Substitutions in an antibody Fv against human glycine cleavage system H protein

Target, human mitochondrial glycine cleavage system H protein: SVRKFTEKHEWVTTENGIGTVGISNFAQEALGDVVYCSLPEVGTKLNKQDEFGALESVKAASELYSPLSGEVTEINEALAENPGLVNKSCYEDGWLIKMTLSNPSELDELMSEEAYEKYIKSIEE

Starting Fv, with heavy (HC) and light (LC) chains each numbered sequentially: VH: QVQLVQSGAEVKKPGASVKVSCKAFGYTFSDYAYHWVRQAPGQGLEWVGWIYPARNITNYAQKFQGRVTMTRDTSISTAYMELSRLRSDDTAVYYCARFVASKLAFDIWGQGTMVTVSS VL: DIQMTQSPSSVSASVGDRVTIACRASESVLKFLNWYQQRPGKAPQLLIYAASKLQSGVPSRFSGSGSGTDFTLTINSLQPEDFATYYCQQTKRLSLTFGGGTKLEIK

In silico complex, binder last:
């Protein structure tokens, strides 16, 4: 589906009522090479904007905020051994969690890719 | 059995260096990260840093940056921690611990290596 | 760094008692909180991970609860082998910091 974005640089795509969540290319470039991640257990209930984990690089740390309300159904186990997937493949293999959508209308509150690109340009300049 | 075995106790003078080894048995060494934690006599636990052997990625606590080096030799399933320019307050038991990313926890610890720094 | 504070620093209790140990983080660590047991002269051993999950081989009399900044380790029906020092640890962010420890003495 179409990627939606938060102001904190998380993205989400939805398929069959399940949201896949990651961080944007802008965020992974700004963060640098990821060396550590903390992700919640499957079954964790999240509200929109809840902090759910963290990513840490050699130069910075970033908290992770849920784009939607729901329950965590899967975490990306590959990041345990290869956290650099967040950098190499932030929109594909570098996803973070999958979650249910307890309130699907929250998607309408998120930025489209076009709006996000405009947002990024506004904070870079 | 699954275990981590560390090198023996060391006595050093101020200004010297020490290198502690941590050898893995009973599992695939490179599947895990290894953290080093120290404990001064009668004190609590202090995180020193970690190494991920498969990709040779390291991260050190700011307090030790510039004095600690963590390395590994995957051919003998061994992680190392070297601490330089030793001071008396570096006297501690140094532990290595296996980090299990799915739990974000240390499930196996080495027996510890006492490093004593005295003049 | 995230500061971890344990209370009490020591506690004395009898076999069969229920003991509760507290751990407070200086900022939210969500559920990324572990408990370790360290017997005298031994390395620490993992008891609880993810705030409440019991490590394999750990007796069910041990339990953990909490999230965010306030966490509790409970030992139901204290046994003689539970004489040890207990440490909490946050694993949300590097450095992976520990509480100051709670020494449990059995009368």
């Amino acid at each position: 589906s179409v990627r939606k974005f938060t102001e904190k640089h998380e993205w989400v795509t939805t398929e069959n009522g399940i949201g896949t969540v990651g961080i944007s290319n802008f965020a992974q470039e700004a963060l640098g090479d990821v060396v550590y991640c903390s992700l919640p257990e499957v079954g964790t209930k999240l509200n929109k904007q809840d902090e759910f984990g963290a990513l840490e690089s050699v130069k910075a740390a970033s908290e992770l905020y849920s784009p939607l309300s729901g329950e965590v159904t899967e975490i990306n186990e590959a990041l345990a051994e290869n956290p650099g997937l967040v950098n190499k493949s932030c929109y594909e293999d570098g996803w973070l969690i999958k979650m249910t959508l307890s309130n699907p209308s929250e998607l309408d509150e998120l930025m489209s890719e076009e709006a996000y690109e405009k947002y990024i340009k506004s904070i870079e300049e | 059995q699954v275990q981590l075995v560390q090198s023996g106790a060391e006595v050093k003078k101020p200004g010297a260096s020490v290198k502690v080894s941590c050898k893995a048995f009973g599992y695939t060494f490179s599947d895990y990260a290894y953290h080093w934690v120290r404990q001064a006599p009668g004190q609590g636990l202090e995180w020193v840093g970690w190494i991920y052997p498969a990709r040779n990625i390291t991260n050190y606590a700011q307090k030790f940056q510039g004095r600690v080096t963590m390395t590994r030799d995957t051919s003998i399933s061994t992680a190392y921690m070297e601490l330089s320019r030793l001071r008396s307050d570096d006297t501690a038991v140094y532990y290595c611990a296996r980090f299990v990313a799915s739990k974000l926890a240390f499930d196996i610890w080495g027996q510890g290596t006492m490093v004593t720094v005295s003049s | 760094d995230i500061q971890m504070t344990q209370s009490p620093s020591s506690v004395s209790a009898s076999v069969g008692d229920r003991v509760t140990i507290a751990c407070r983080a200086s900022e939210s660590v969500l559920k990324f909180l572990n408990w370790y047991q360290q017997r005298p002269g031994k390395a620490p051993q993992l008891l609880i991970y993810a705030a409440s999950k019991l490590q394999s081989g750990v007796p069910s009399r041990f339990s953990g609860s909490g999230s965010g900044t306030d966490f509790t380790l409970t030992i139901n029906s204290l046994q003689p082998e539970d004489f040890a020092t207990y440490y909490c640890q946050q694993t949300k962010r590097l450095s992976l910091t520990f509480g100051g420890g709670t020494k449990l003495e059995i009368k």

All structures and binding effects described here were computed by a structure prediction model, and none was measured in a laboratory.

Round 1. HC Arg55→Lys, HC Ile57→Leu, LC Phe32→Ser and LC Leu94→Lys left predicted affinity as poor as that of the starting design. The HC substitutions were conservative changes in CDR-H2, while the LC ones made hydrophobic positions in CDR-L1 and CDR-L3 polar. Neither design could be placed reliably on the target, so there were no contacts to compare. The starting design remained the reference, meaning the best design so far and the basis for the next round.

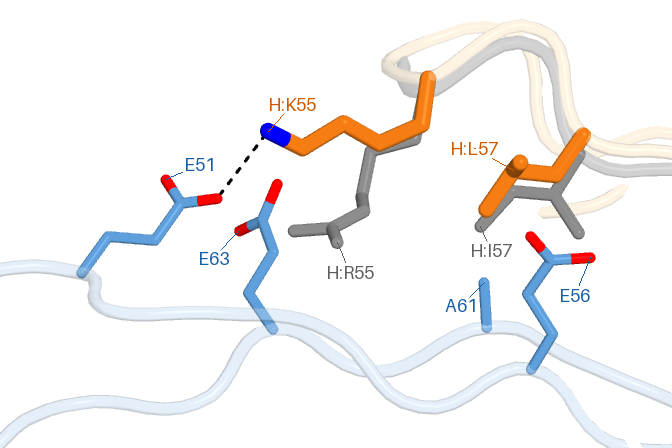
HC Arg55→Lys and Ile57→Leu near target Glu51, Glu56, Ala61 and Glu63, with the old binder overlaid on the new pose, old side chains in gray, new ones in orange and target residues in blue. Here and below, any dashes link polar atoms that lie close in one sampled model; the discussion ignores those that don't recur across predictions.

Round 2. With HC Ser102→Asn, LC Ala50→Arg, LC Thr91→Phe and LC Lys92→Val, predicted affinity stayed equally poor. This set put an amide in CDR-H3, a positive charge in CDR-L2 and hydrophobic side chains in CDR-L3. No convincing binding mode emerged, and the substitutions were dropped.

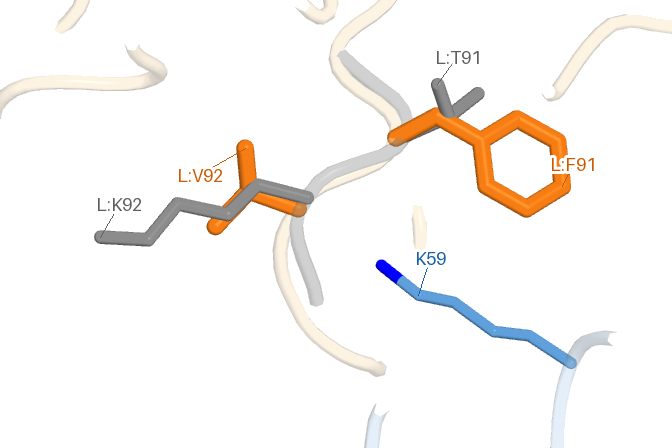
Overlay of LC Lys92→Val and Thr91→Phe, shown with target Lys59.

Round 3. HC Leu104→Trp, in CDR-H3, was predicted to be helpful. The Fv now took up a well-defined position, with the tryptophan hydrogen bonding to target Tyr36 and the backbone of target Cys37. It also lay against target Cys37, Ser38, Leu39, Ile75 and Ala80. Leucine offers only an aliphatic surface, so this patch probably favored a broad ring that also carried a hydrogen bond donor. This design became the reference.

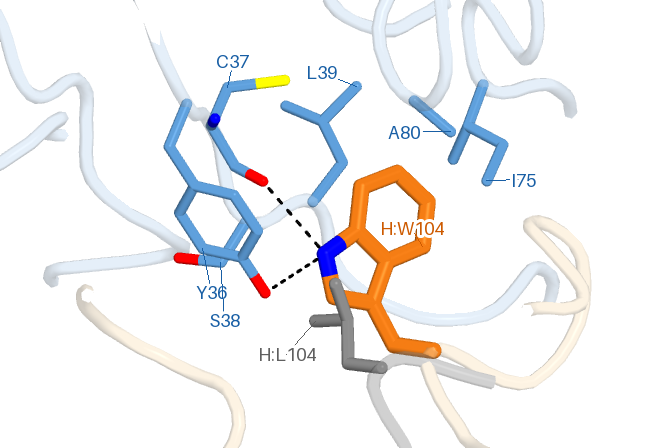
HC Leu104→Trp with target Tyr36, Cys37, Ser38, Leu39, Ile75 and Ala80.

Round 4. After HC Ala33→Arg, HC Tyr52→Asn and HC Ala101→Ile, predicted affinity fell sharply. In the reference, HC Ala33 in CDR-H1 had grazed target Glu81, HC Tyr52 in CDR-H2 had rested on that same glutamate, and HC Ala101 in CDR-H3 had sat against target Glu77. The variant had no dependable placement. Bulky replacements for the alanines may have crowded the interface, but no single substitution could be blamed, and none was kept.

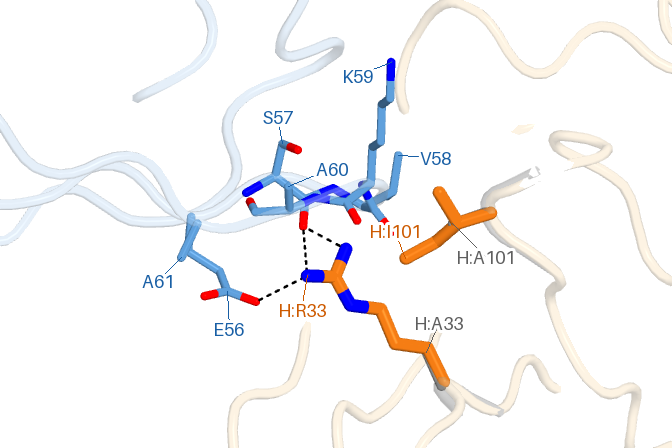
Overlay of HC Ala33→Arg and Ala101→Ile, shown with target Glu56 through Ala61.

Round 5. LC Thr91→Ser alone was predicted to be very harmful. The threonine, in CDR-L3, had used its backbone to hydrogen bond to target Tyr36, and with serine the whole binding mode became uncertain. Serine has the same backbone groups, so that contact did not explain the loss. The reference kept its threonine.

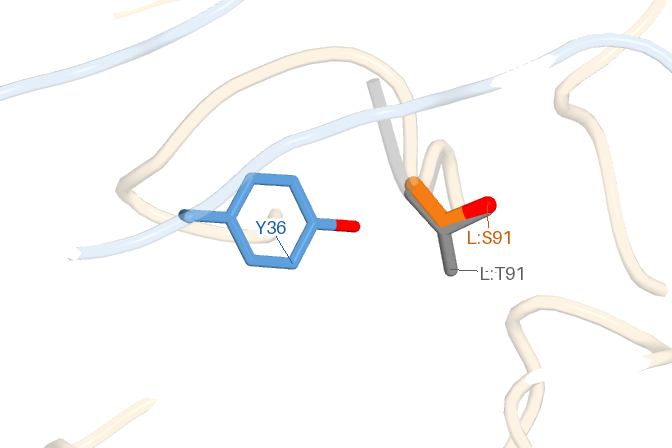
LC Thr91→Ser with target Tyr36.

Round 6. Combining HC Ala33→Ser, HC Trp104→Leu and LC Thr91→Ser gave a far lower predicted affinity. The complex was no longer well defined. Reverting HC 104 removed the ring and its hydrogen bonds to target Tyr36 and Cys37, and the LC substitution had already been costly alone. Either could have accounted for the result, which left the effect of HC Ser33 unknown. The reference was unchanged.

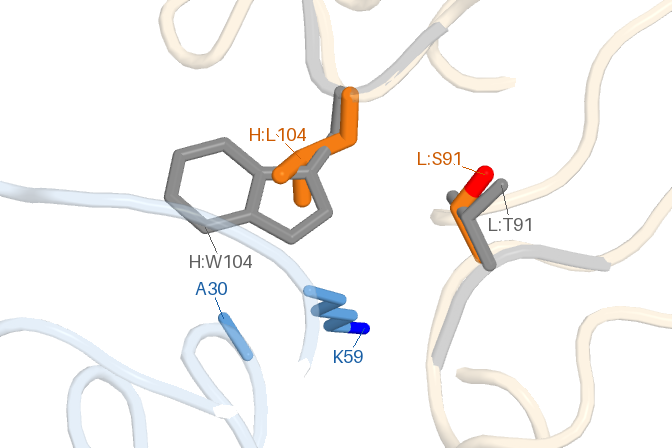
Overlay of HC Trp104→Leu and LC Thr91→Ser, shown with target Ala30 and Lys59.

Round 7. With HC Ala101→Lys, HC Trp104→Tyr, LC Thr91→Ser and LC Leu96→Gly, predicted affinity rose. HC Tyr104 covered less of the target than tryptophan had, but it leaned on target Ser38 and hydrogen bonded to the backbone of target Leu39, again supplying a ring with a donor. HC Lys101 lay against target Ala80, whereas the alanine had met target Glu77. LC Ser91 kept the backbone hydrogen bond to target Tyr36. LC Gly96 gave up the leucine's contact with that tyrosine, and HC Phe99 moved onto it from target Ala80, perhaps using the freed space. Elsewhere, LC Phe32 lost contact with target Pro40 and Gly53, and LC Glu27 came near the like charge of target Glu63. The gain belonged to the set as a whole, and it showed that the cost of LC Ser91 depended on its surroundings. All four substitutions entered the reference.

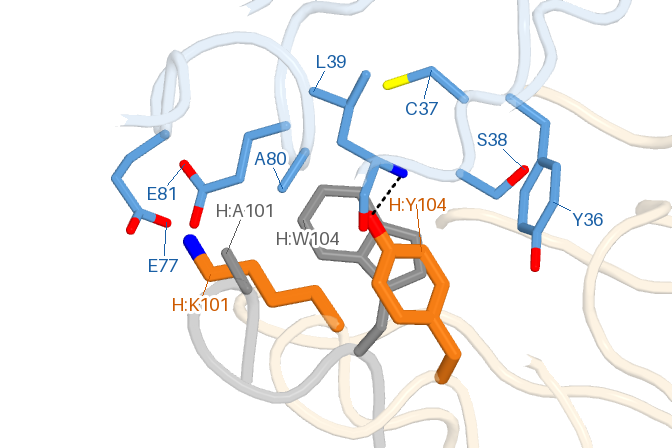
HC Trp104→Tyr and Ala101→Lys with target Tyr36 through Leu39, Glu77, Ala80 and Glu81.

Round 8. HC Arg55→Val, HC Lys101→Ile, HC Tyr104→Glu and LC Leu30→Arg were together predicted to be severely harmful. Beforehand, HC Arg55 had hydrogen bonded to target Asn82, HC Lys101 had touched target Ala80, and HC Tyr104 had engaged target Ser38 and Leu39. LC Leu30, in CDR-L1, had nestled against target Glu51 and Phe52. No trustworthy arrangement remained afterward. Glutamate at HC 104 was a plausible culprit, since it lacked both ring and donor and brought negative charge to an acidic target, but it was not tested alone. The set was discarded.

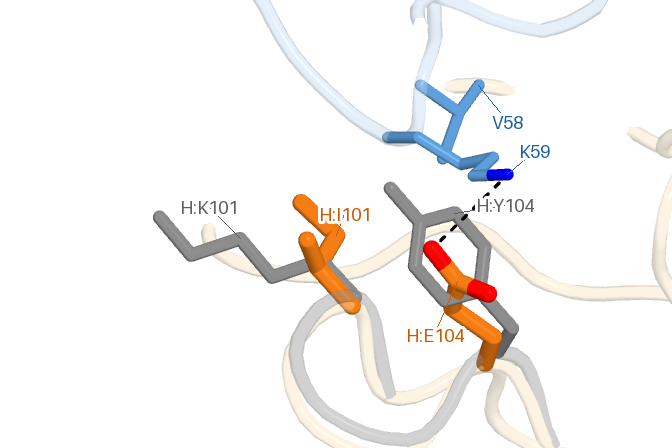
Overlay of HC Tyr104→Glu and Lys101→Ile, shown with target Val58 and Lys59.

Round 9. For HC Asp31→Lys, in CDR-H1, predicted affinity was probably lower. The aspartate had made no consistent contact, while the lysine formed a salt bridge with target Glu81. The contacts therefore did not explain the result, although exposed salt bridges often contribute little because water already solvates both charges well. The reference retained the aspartate.

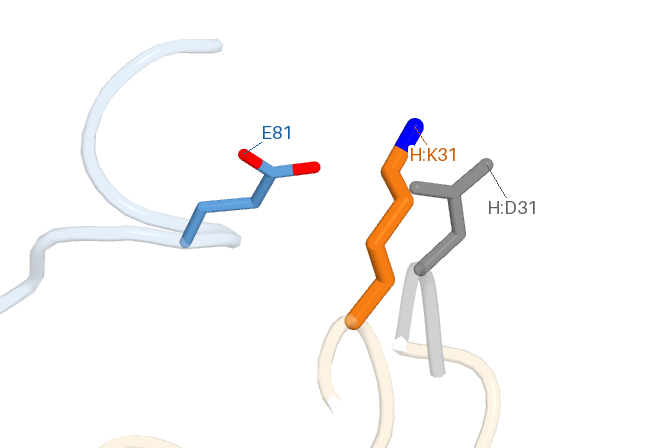
HC Asp31→Lys with target Glu81.

Round 10. HC Asn59→Ile, LC Leu30→Arg and LC Lys92→Thr made predicted affinity fall steeply. HC Asn59, in CDR-H2, had only brushed target Val58. LC Lys92 had done much more, forming a salt bridge with target Glu51, resting on target Ala54 and hydrogen bonding through its backbone to target Ser38. The variant could not be positioned with confidence. Losing that salt bridge along with the packing of LC Leu30 on target Glu51 and Phe52 may have undone the same patch. Nothing was carried forward.

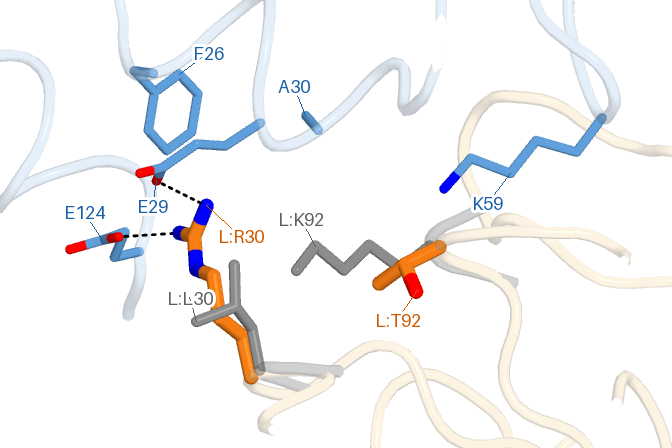
Overlay of LC Lys92→Thr and Leu30→Arg, shown with target Phe26, Glu29, Ala30, Lys59 and Glu124.

Round 11. LC Leu94→Phe, in CDR-L3, was predicted to be harmful, though with some doubt. Like the leucine, the phenylalanine lay against target Tyr36 and hydrogen bonded through its backbone to target Glu56. It also gained packing against that glutamate, as did LC Arg93, while HC Lys101 reached target Cys37 and hydrogen bonded to its backbone. These added contacts offered no clear reason for a decline. Leucine stayed in the reference.

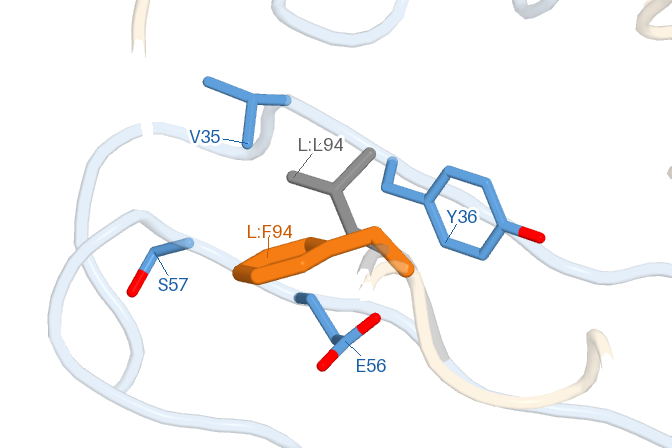
LC Leu94→Phe with target Val35, Tyr36, Glu56 and Ser57.

Round 12. With HC Tyr52→Asn, HC Pro53→Val, HC Arg55→Leu and HC Lys101→Ala, predicted affinity was much lower. HC Tyr52, Arg55 and Lys101 had met target Glu81, Asn82 and Ala80 respectively, and the variant had no settled binding mode. HC Pro53 had lacked a consistent contact but may have shaped CDR-H2. Changing so much opposite one stretch of the target possibly caused the loss, although alanine at HC 101 had been tolerated in round 3. The reference stood.

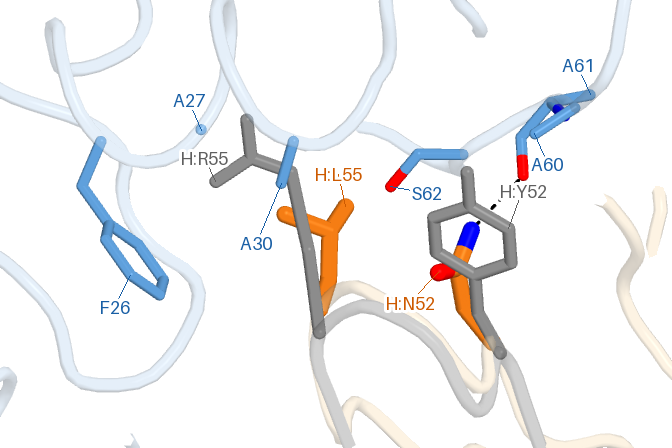
Overlay of HC Arg55→Leu and Tyr52→Asn, shown with target Phe26, Ala27, Ala30 and Ala60 through Ser62.

Round 13. LC Arg93→Gln by itself caused a large fall in predicted affinity. This CDR-L3 arginine had rested on target Ala61 and formed a salt bridge with target Glu63, and with glutamine the Fv was no longer reliably placed. Glutamine is shorter and neutral, which suggested that the charge and reach of arginine mattered, perhaps especially with LC Glu27 near the same target glutamate. The arginine was retained.

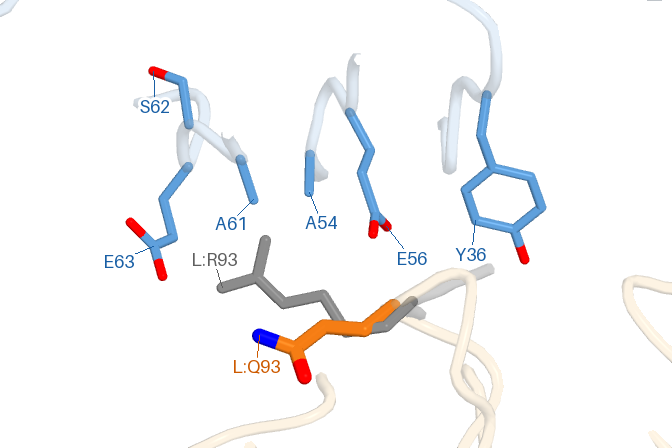
LC Arg93→Gln with target Tyr36, Ala54, Glu56 and Ala61 through Glu63.

Round 14. HC Asp31→Ser, HC Ala33→Ser and HC Ala105→Tyr were jointly predicted to be helpful. HC Ser31 made glancing contact with target Glu81, where the aspartate had had no lasting partner. Neither HC 33 nor HC 105, in CDR-H3, consistently touched the target before or after, but LC Lys53 in CDR-L2 now reached target Glu41. The benefit may have been indirect, arising from less negative charge or altered loop support, and the contacts did not settle which. All three substitutions joined the reference.

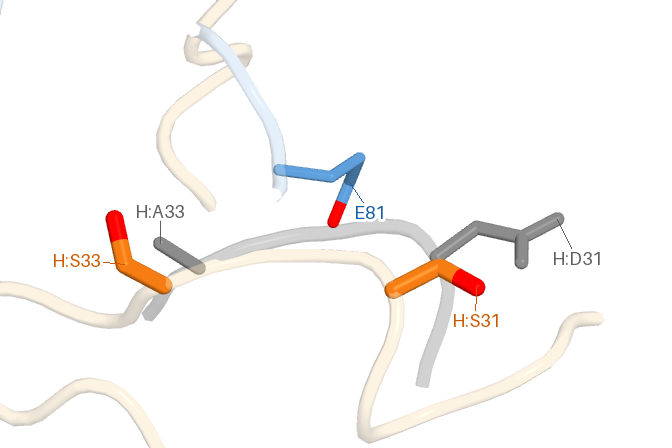
HC Asp31→Ser and Ala33→Ser with target Glu81.

Round 15. Following HC Asn59→Gln, LC Lys92→Arg and LC Arg93→Phe, predicted affinity was far lower. The variant had no credible placement. HC Asn59 had been marginal at target Val58, and arginine at LC 92 preserved the charge that had paired with target Glu51. Phenylalanine at LC 93, however, could not form the salt bridge to target Glu63. Round 13 made that the likeliest cause, without clearing the other substitutions. The set was not adopted.

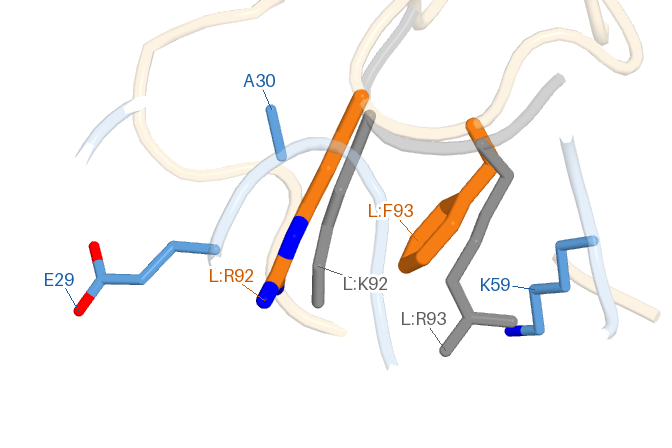
Overlay of LC Lys92→Arg and Arg93→Phe, shown with target Glu29, Ala30 and Lys59.

Round 16. HC Tyr52→Asp gave a higher predicted affinity. The tyrosine had by now been hydrogen bonding to target Glu81, whereas the aspartate made no lasting target contact. Nearby, HC Arg55 gained a hydrogen bond to the backbone of target Val35 and packing against target Pro83. The smaller residue may have let the arginine settle there, or its charge may have helped orient it. Asparagine, which is similar in size, had appeared here only alongside other substitutions, so size and charge could not be separated. The aspartate was kept.

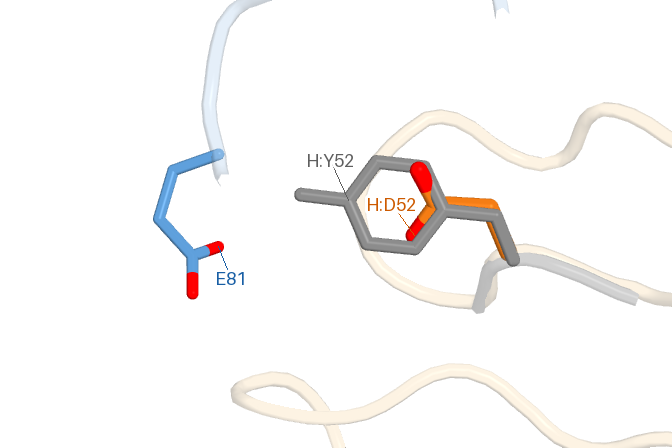
HC Tyr52→Asp with target Glu81.

The round 16 design was the best overall, with a confidently modelled interface and far higher predicted affinity than the start. It carried HC Asp31→Ser, Ala33→Ser, Tyr52→Asp, Ala101→Lys, Leu104→Tyr and Ala105→Tyr, together with LC Thr91→Ser and Leu96→Gly.

Final sequence: VH: QVQLVQSGAEVKKPGASVKVSCKAFGYTFSSYSYHWVRQAPGQGLEWVGWIDPARNITNYAQKFQGRVTMTRDTSISTAYMELSRLRSDDTAVYYCARFVKSKYYFDIWGQGTMVTVSS VL: DIQMTQSPSSVSASVGDRVTIACRASESVLKFLNWYQQRPGKAPQLLIYAASKLQSGVPSRFSGSGSGTDFTLTINSLQPEDFATYYCQQSKRLSGTFGGGTKLEIK

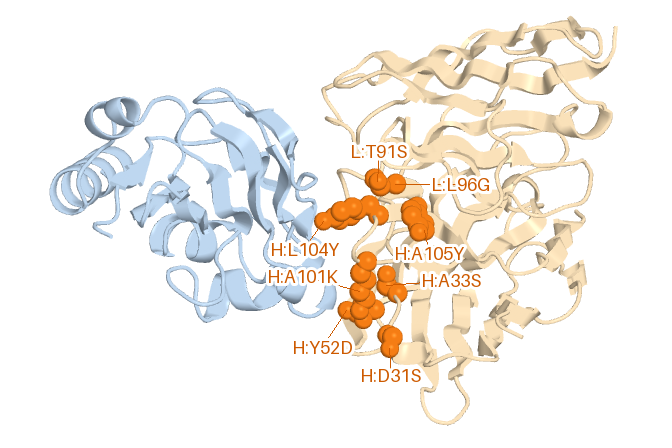
The whole final complex, with the target in pale blue, the binder in pale orange and side chains that differ from the start as orange spheres.

The predictions favored an aromatic hydrogen bond donor at HC 104, either tryptophan or tyrosine, facing target Cys37 through Leu39. Hydrophobic side chains filled out the interface: HC Trp50 and Ile57 on target Val35, HC Phe99 and LC Leu94 on target Tyr36, LC Phe32 on target Ser38 and Leu39, and LC Leu30 on target Glu51 and Phe52. The backbone at LC 91, 92 and 94 supplied hydrogen bonds, so the shape of CDR-L3 probably mattered too.

They also favored well-placed positive charges. The clearest case was LC Arg93 at target Glu63, accompanied by LC Lys92, LC Lys53 and HC Lys101 at target Glu51, Glu41 and Glu81 respectively. Aspartate was preferred to tyrosine at HC 52, with HC Arg55 reaching the target backbone. The predictions argued against neutralizing LC 93, leaving leucine at HC 104 or introducing LC Ser91 on its own. More tentatively, they disfavored HC Lys31 and LC Phe94, which added contacts without raising predicted affinity.